Engineer: The site on this 1-acyl-sn-glycerol-3-phosphate acyltransferase, from Eubacteriales, combines greasy helix surfaces with loops that expose polar backbone groups. How can a 63-residue minibinder cover the first while finding hydrogen bonds for the second?

Target sequence: MLYSLAKGIMTLVLKVKGCRITGLENFPAEGPVIIACNHISLWDPIIVGCSMPRQVYFMAKEELFSIPLLGQILHGLGTFPVKRGKGDIGAFRKSVRLLKEGKILGIFPEGTRSKTGDIQEAMAGIVLIVNKSHAPILPVKVYGARGLLTQKRGKIGIIIGKPFYADNLEIPEKTENSREWLANKIMDVVNEM

Starting binder: GAVETARKTIEAIRRGDQDLAERYLMEFSREYQRAVERGDTREVALFPILFMGIMTEVAFANN

In silico complex, binder last:
Amino acid sequence: MLYSLAKGIMTLVLKVKGCRITGLENFPAEGPVIIACNHISLWDPIIVGCSMPRQVYFMAKEELFSIPLLGQILHGLGTFPVKRGKGDIGAFRKSVRLLKEGKILGIFPEGTRSKTGDIQEAMAGIVLIVNKSHAPILPVKVYGARGLLTQKRGKIGIIIGKPFYADNLEIPEKTENSREWLANKIMDVVNEM
Amino acid sequence: GAVETARKTIEAIRRGDQDLAERYLMEFSREYQRAVERGDTREVALFPILFMGIMTEVAFANN
């Protein structure tokens, strides 16, 4: 009840703020989708989750759920926590199950070309989900979100790119680590929009 | 208290100070959690009202 109220309030706020959506015609009307989105603010999962024409189930770091207001809103959006580090088999299995049920999974990999272990582990998990589900990847870019609380209307927007399948990508013949290549390719597509 | 934190959040929003507004909003959220832990139902009931005031200011911010 309280979580649904917070989501409703945020949806209304985003409508008043004039959140612009570009490329909505690219959004699949049905079937599983993996949304790969850039991460520029604390508010990104709320902005995307309230703005899409179908419910998006975000996979978000467990730490975000400990932030009192944000955690309540994330729960209302259907977001579920992912433990940092090894062995979050439950989150992986839930992600694959959601996709097999024809649902939409949202991911926000941080630092698209970072060499940190945390980021590389997150991207490795995402690639495994992509390969297991065979779901199309929908690149989504959020802009203007850093000033959500204070800025005038018309500054926030979402760009929806064309969906693509990882199976259709041509991996260069000399690629030593095809998982790393795929993860970087996904983030390149998002960042270049 | 909660009223003062909500007032400071709204003032920060009006000034266009995003970082300060976020900090006061997080403090507001922590005060809510503490009120819940204390079990003070009158105090807890105040927070949805103050939250709606804050979000109204967010919706109509013009910075």

Analyst: The structures and outcomes here are model predictions, so experiments might show different effects. Initially, the binder's second helix lies against target Trp43, the Ile67 to Leu69 loop and the Arg146 to Thr150 loop. Its third helix meets target Ile9, Val13 and Val16, and its tail pairs with the backbone of target Thr150 and Lys152. Each variant is compared with the parent sequence, the best design so far.

Engineer: What does Arg30Asn do in the binder's second helix?

Analyst: Predicted affinity decreases. Both side chains only graze target Pro68, so local contacts explain little. Elsewhere, binder Ser29 and Asn62 gain hydrogen bonds, but Ala61 and Asn63 lose their hold on target Thr150.

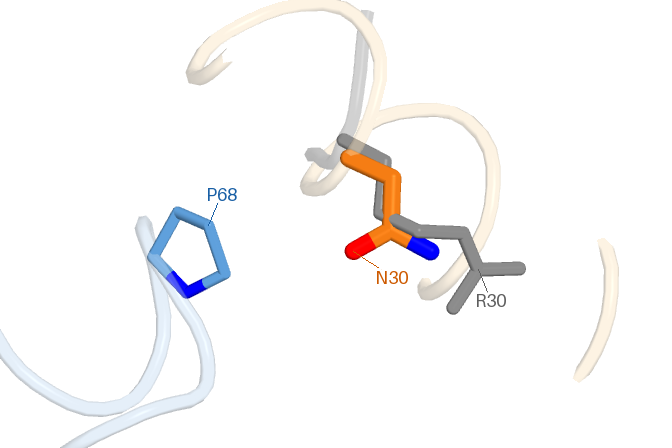
Arg30Asn beside target Pro68, with the old side chain gray, the new one orange and target residues blue. Each close-up shows one of several predicted models, with close polar atoms joined by dashes; the description keeps to bonds found in a majority of the models.

Engineer: How about Gln18Lys in the second helix with Ala59Val in the third?

Analyst: The pair is predicted to bind far worse, and no reliable pose emerges. Gln18 hydrogen-bonds to the backbone of target Arg146, Leu149 and Thr150, while Ala59 rests against target Val13 and Val16. Lysine cannot accept hydrogen bonds as an amide does, and valine needs more room, so either could be responsible.

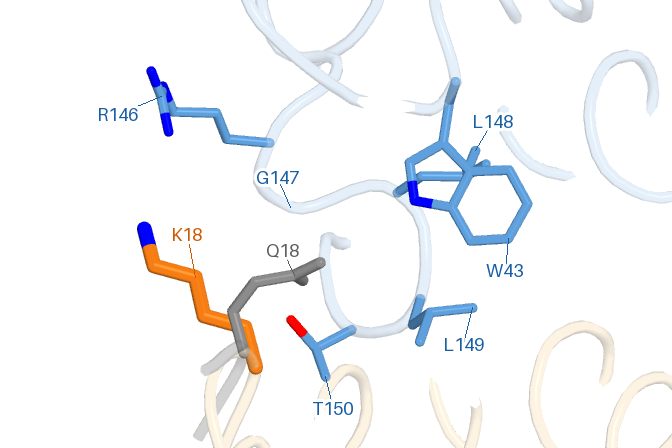
Gln18Lys with target Trp43 and the Arg146 to Thr150 loop.

Engineer: And Ser29Tyr, in the second helix?

Analyst: It ranks worse. Tyrosine keeps serine's contacts with target Pro68 and Leu69 and reaches Gln72, but the binder's Ala61 and Asn63 let go of target Thr150. The larger ring may shift the binder at its tail's expense.

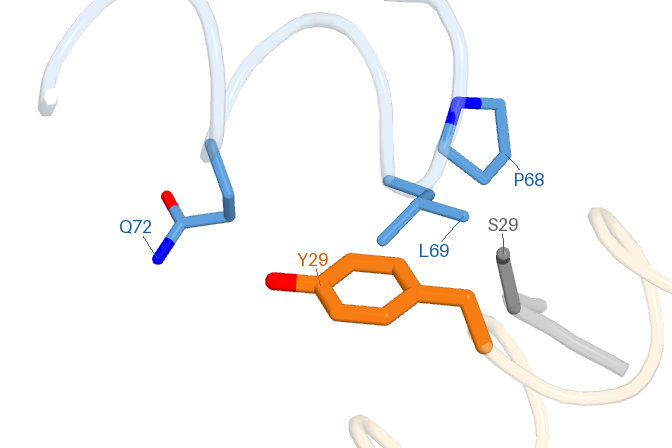
Ser29Tyr with target Pro68, Leu69 and Gln72.

Engineer: What happens with Ile13Asn in the first helix plus Met26Ile in the second?

Analyst: Predicted affinity decreases sharply, and the binder's placement becomes uncertain. Ile13 only skims target Leu149 and Thr150, whereas Met26 lies against target Ile67. Asparagine might weaken the binder's own core, or branched isoleucine might fit poorly at 26; the effects cannot be separated.

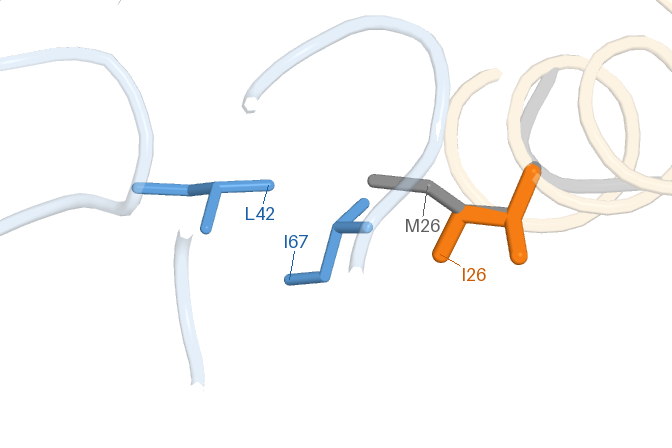
Met26Ile, overlaid on the parent pose, with target Leu42 and Ile67.

Engineer: What about Met26Phe alone?

Analyst: This replacement is predicted to improve binding. Where methionine touched target Ile67, phenylalanine also reaches Leu42 and Trp43, and binder Ser29 gains a hydrogen bond to the target's Leu69 backbone. The broad ring probably covers this hydrophobic patch more fully. Phe26 enters the parent sequence.

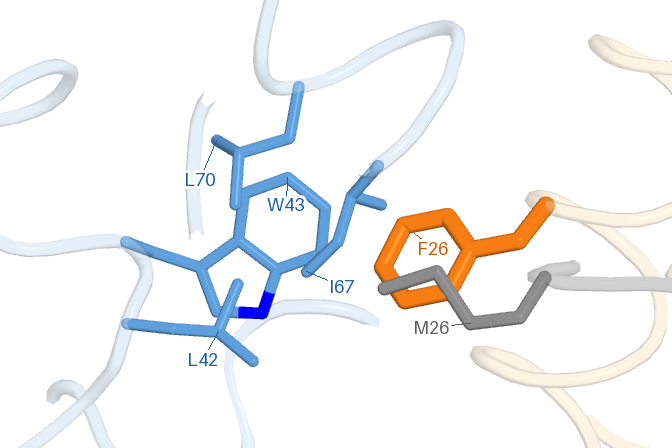
Met26Phe among target Leu42, Trp43, Ile67 and Leu70.

Engineer: How do Ile13Val and Gln18Glu fare together?

Analyst: They rank far worse. Position 13 remains a marginal contact, and Glu18 keeps glutamine's hydrogen bonds while adding the target's Leu148 backbone. However, binder Glu22, Ala59 and Ala61 lose packing against target Trp43, Val13 and Thr150, respectively. Burying a charge could be costly, although the smaller residue at 13 may also matter.

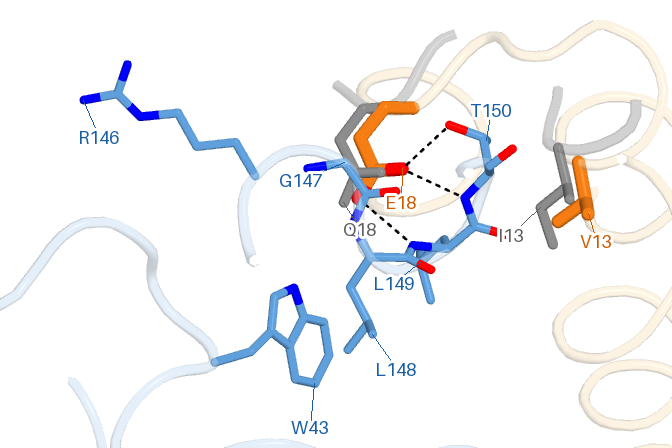
Gln18Glu and Ile13Val with target Trp43 and the Arg146 to Thr150 loop.

Engineer: Suppose Gly16Arg, in the loop before the second helix, comes with Ala21Pro inside that helix?

Analyst: By the model, that variant is much less likely to bind, and it has no dependable pose. Both original residues lightly touch target Thr150, and Ala21 also brushes Leu149. Proline disrupts helical hydrogen bonding, and glycine often enables tight turns, so either replacement could distort the binder.

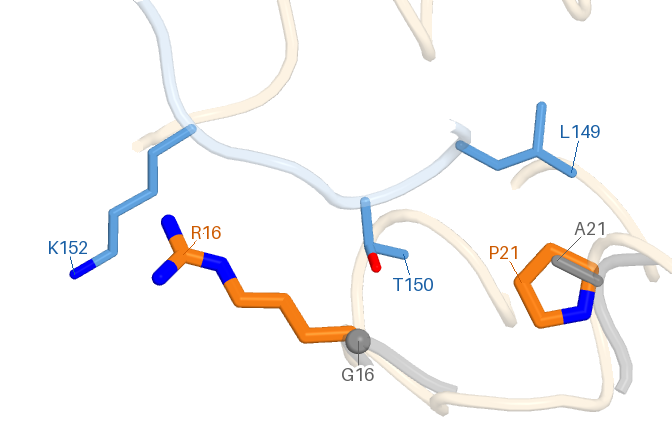
Ala21Pro and Gly16Arg near target Leu149, Thr150 and Lys152.

Engineer: What does Gln18Arg do by itself?

Analyst: It is predicted to impair binding severely, leaving no convincing complex. Gln18 nestles against target Gly147 and Leu149 and hydrogen-bonds to Leu149 and Thr150. A longer, charged side chain that only donates hydrogen bonds probably mismatches that loop.

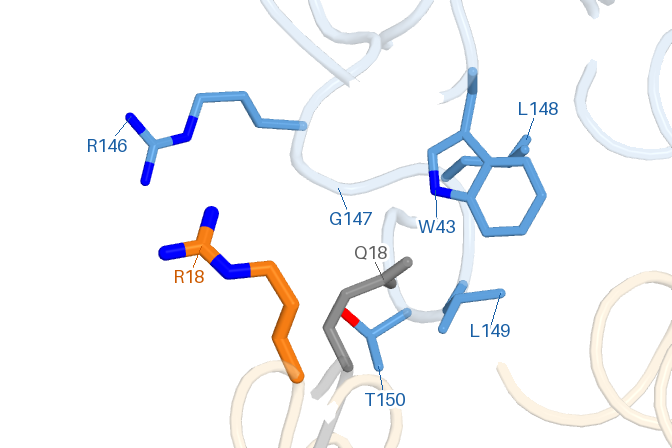
Gln18Arg facing target Trp43 and the Arg146 to Thr150 loop.

Engineer: And Gln18Thr with Asp17Ile in the adjoining loop?

Analyst: Predicted affinity decreases. Position 17 just grazes target Thr150 either way. Thr18 still hydrogen-bonds to Thr150, but loses glutamine's backbone bonds and its packing on target Gly147 and Leu149. Binder Asn63 also loses its backbone pairing with Thr150. Threonine seems too short, though Ile17 may contribute.

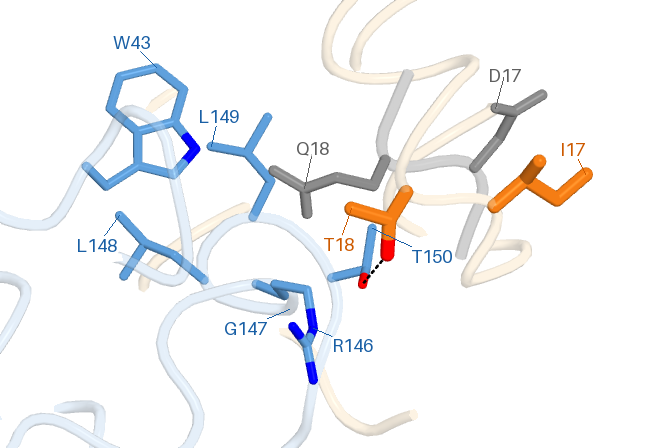
Gln18Thr and Asp17Ile beside target Trp43 and the Arg146 to Thr150 loop.

Engineer: What follows from Ala12Ile in the first helix and Asn62Tyr in the tail?

Analyst: The variant is predicted to bind much worse, with its position unresolved. Both original residues sit at the fringe of target Thr150, and Asn62 also skims Lys152. Extra bulk might crowd the loop or the binder itself, but these light contacts don't identify a cause.

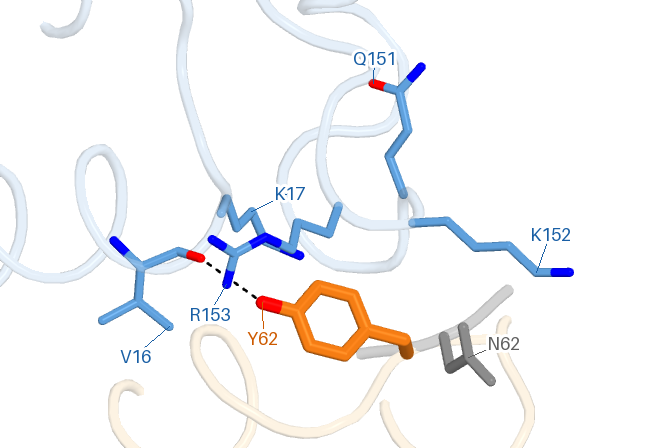
Asn62Tyr near target Val16, Lys17, Gln151, Lys152 and Arg153.

Engineer: How about Thr41Pro and Pro48Arg, both in the third helix?

Analyst: Together they rank better. Position 41 has no persistent target contact before or after. Pro48 only brushed target Leu2 and Leu5, whereas Arg48 packs against Leu5, presumably through its hydrocarbon stem. Binder Phe51 gains contact with target Leu69, although Glu22 loses packing on target Trp43 and Ser29 loses its hydrogen bond. Proline may also be easier to accommodate near the helix's start than further in. Neither replacement can take sole credit, and both join the parent sequence.

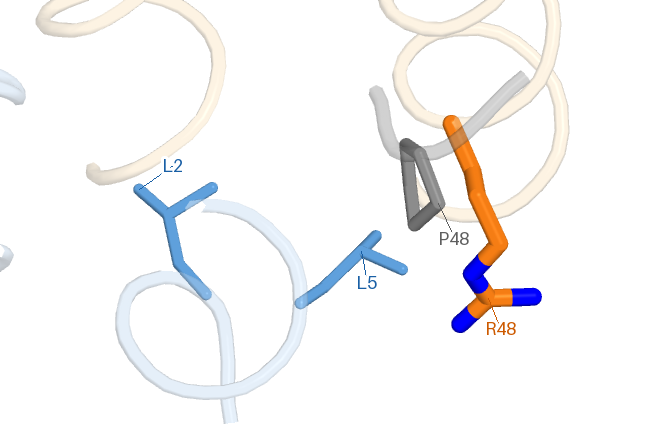
Pro48Arg beside target Leu2 and Leu5.

Engineer: What does Ala21Met do in the second helix?

Analyst: Predicted affinity decreases steeply, and no trustworthy pose remains. In the current parent sequence, Ala21 sits directly against target Leu149. Methionine is also hydrophobic, but the space probably suits only something as small as a methyl group.

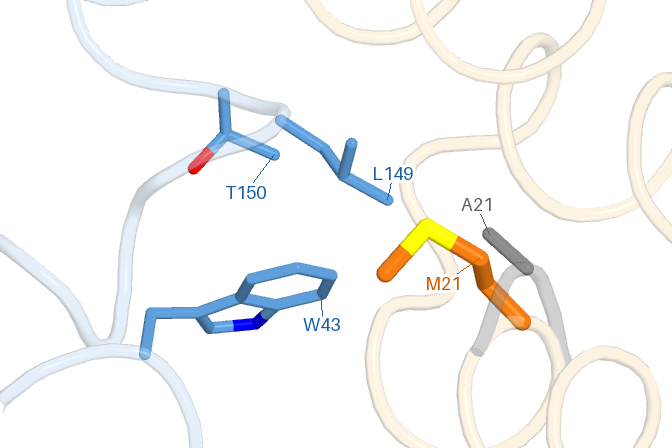
Ala21Met near target Trp43, Leu149 and Thr150.

Engineer: And Ala21Gly with Ser29Lys?

Analyst: That combination ranks far worse and cannot be placed reliably. Glycine removes the methyl touching target Leu149 and tends to loosen helices. Lysine puts length and charge where serine met target Pro68 and Leu69. Either could account for the result.

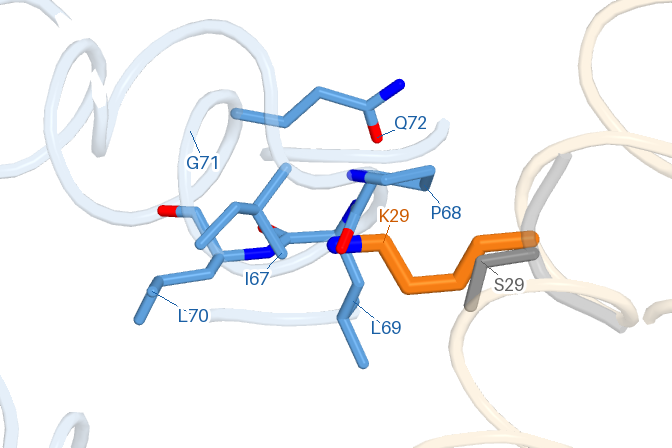
Ser29Lys, overlaid on the parent pose, beside target Ile67 through Gln72.

Engineer: What about Ala59His, late in the third helix?

Analyst: The model makes binding far less likely and settles on no clear arrangement. Alanine fits against target Val13 and Val16, where a bulkier, polar ring probably lacks both room and hydrogen-bond partners.

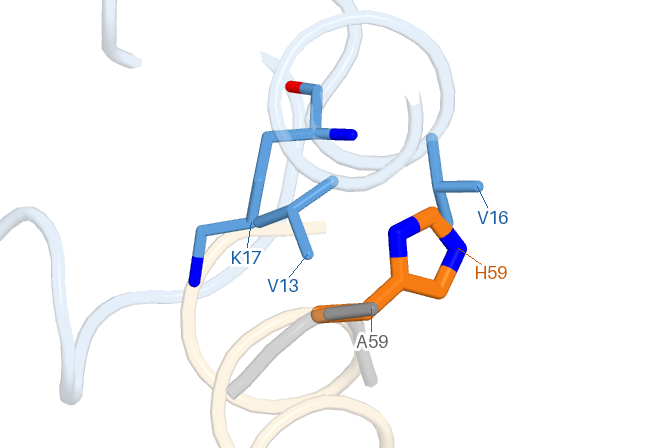
Ala59His, overlaid on the parent pose, with target Val13, Val16 and Lys17.

Engineer: How does Ala21Met fare alongside Met52Phe in the third helix?

Analyst: It is predicted to bind far worse, again without a credible pose. Ala21 contacts target Leu149, and Met52 contacts target Ile9. Since Ala21Met alone had a similar outcome, this shows only that Phe52 does not compensate.

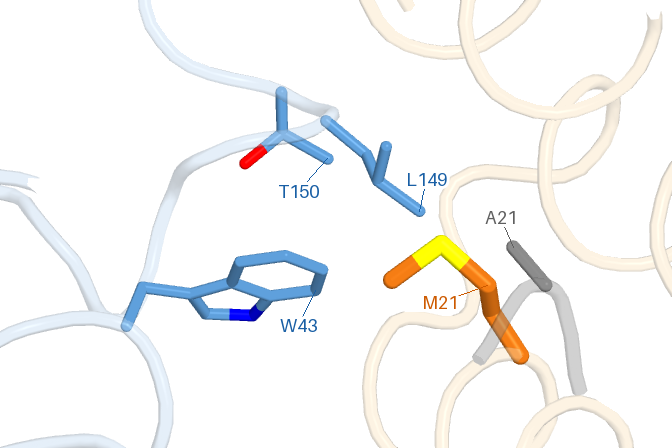
Ala21Met with target Trp43, Leu149 and Thr150.

Engineer: What is the effect of Val58Leu in the third helix?

Analyst: The replacement is predicted to impair binding greatly, and the docking becomes uncertain. Val58 packs against target Leu149 while its backbone hydrogen-bonds to target Lys17. Leucine's extra reach and different branching may push these partners apart.

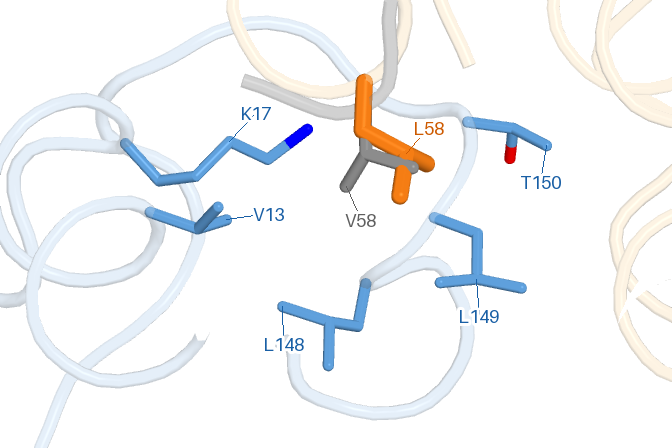
Val58Leu, overlaid on the parent pose, with target Val13, Lys17 and Leu148 to Thr150.

Engineer: And Leu25Asp in the second helix with Phe60Leu in the third?

Analyst: They rank far worse, with no well-defined complex. Leu25 bridges target Leu69 and Leu149, and Phe60 covers target Val16. A carboxylate between leucines is chemically unfavorable, but losing the aromatic ring could contribute too.

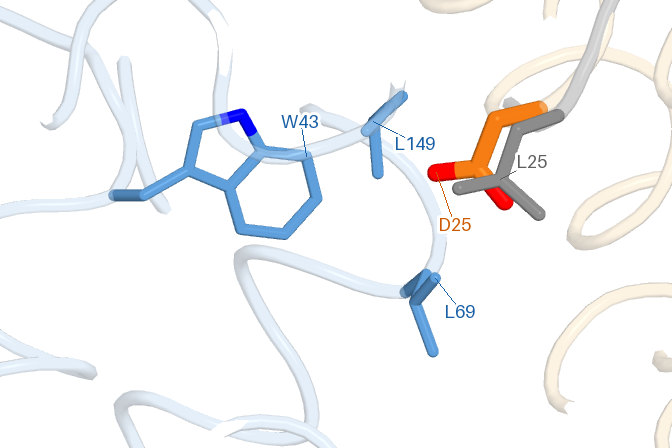
Leu25Asp, overlaid on the parent pose, with target Trp43, Leu69 and Leu149.

Engineer: Which design comes out best overall?

Analyst: The one carrying Met26Phe, Thr41Pro and Pro48Arg. It ranks far better than the start, and its predicted interface is confident.

Final binder: GAVETARKTIEAIRRGDQDLAERYLFEFSREYQRAVERGDPREVALFRILFMGIMTEVAFANN

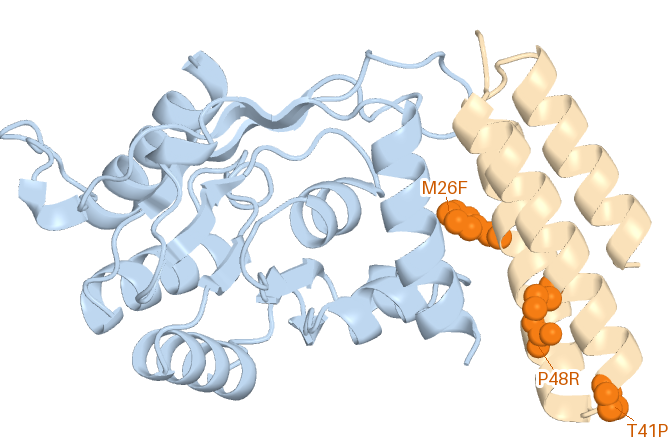
The final complex, with the target pale blue, the binder pale orange and side chains that differ from the start as orange spheres.

Engineer: So what does this target want from a binder?

Analyst: The predictions favor broad hydrophobic coverage beside a closely fitted polar anchor. Binder Phe26 supplies an aromatic ring for target Leu42, Trp43, Ile67 and Pro68, and Leu25 bridges target Leu69 and Leu149. Binder Phe51, Met52 and Met55 cover target Ile9, with Phe60 on Val16. Arg48, favored together with Pro41, extends coverage to target Leu5.

The anchor is the neutral amide of binder Gln18, hydrogen-bonded to the target's Leu148 to Thr150 backbone. Binder Asn63 pairs with target Thr150 and Lys152, and Glu22 hydrogen-bonds to target Trp43.

Compact residues are favored at the binder's apparently tight spots: alanine at 21 and 59, serine at 29 and valine at 58. The predictions argue against enlarging these or replacing Gln18, and, less directly, against a charge at 25 or proline within the second helix. They also caution against added contacts that come at the cost of the tail's hold on target Thr150.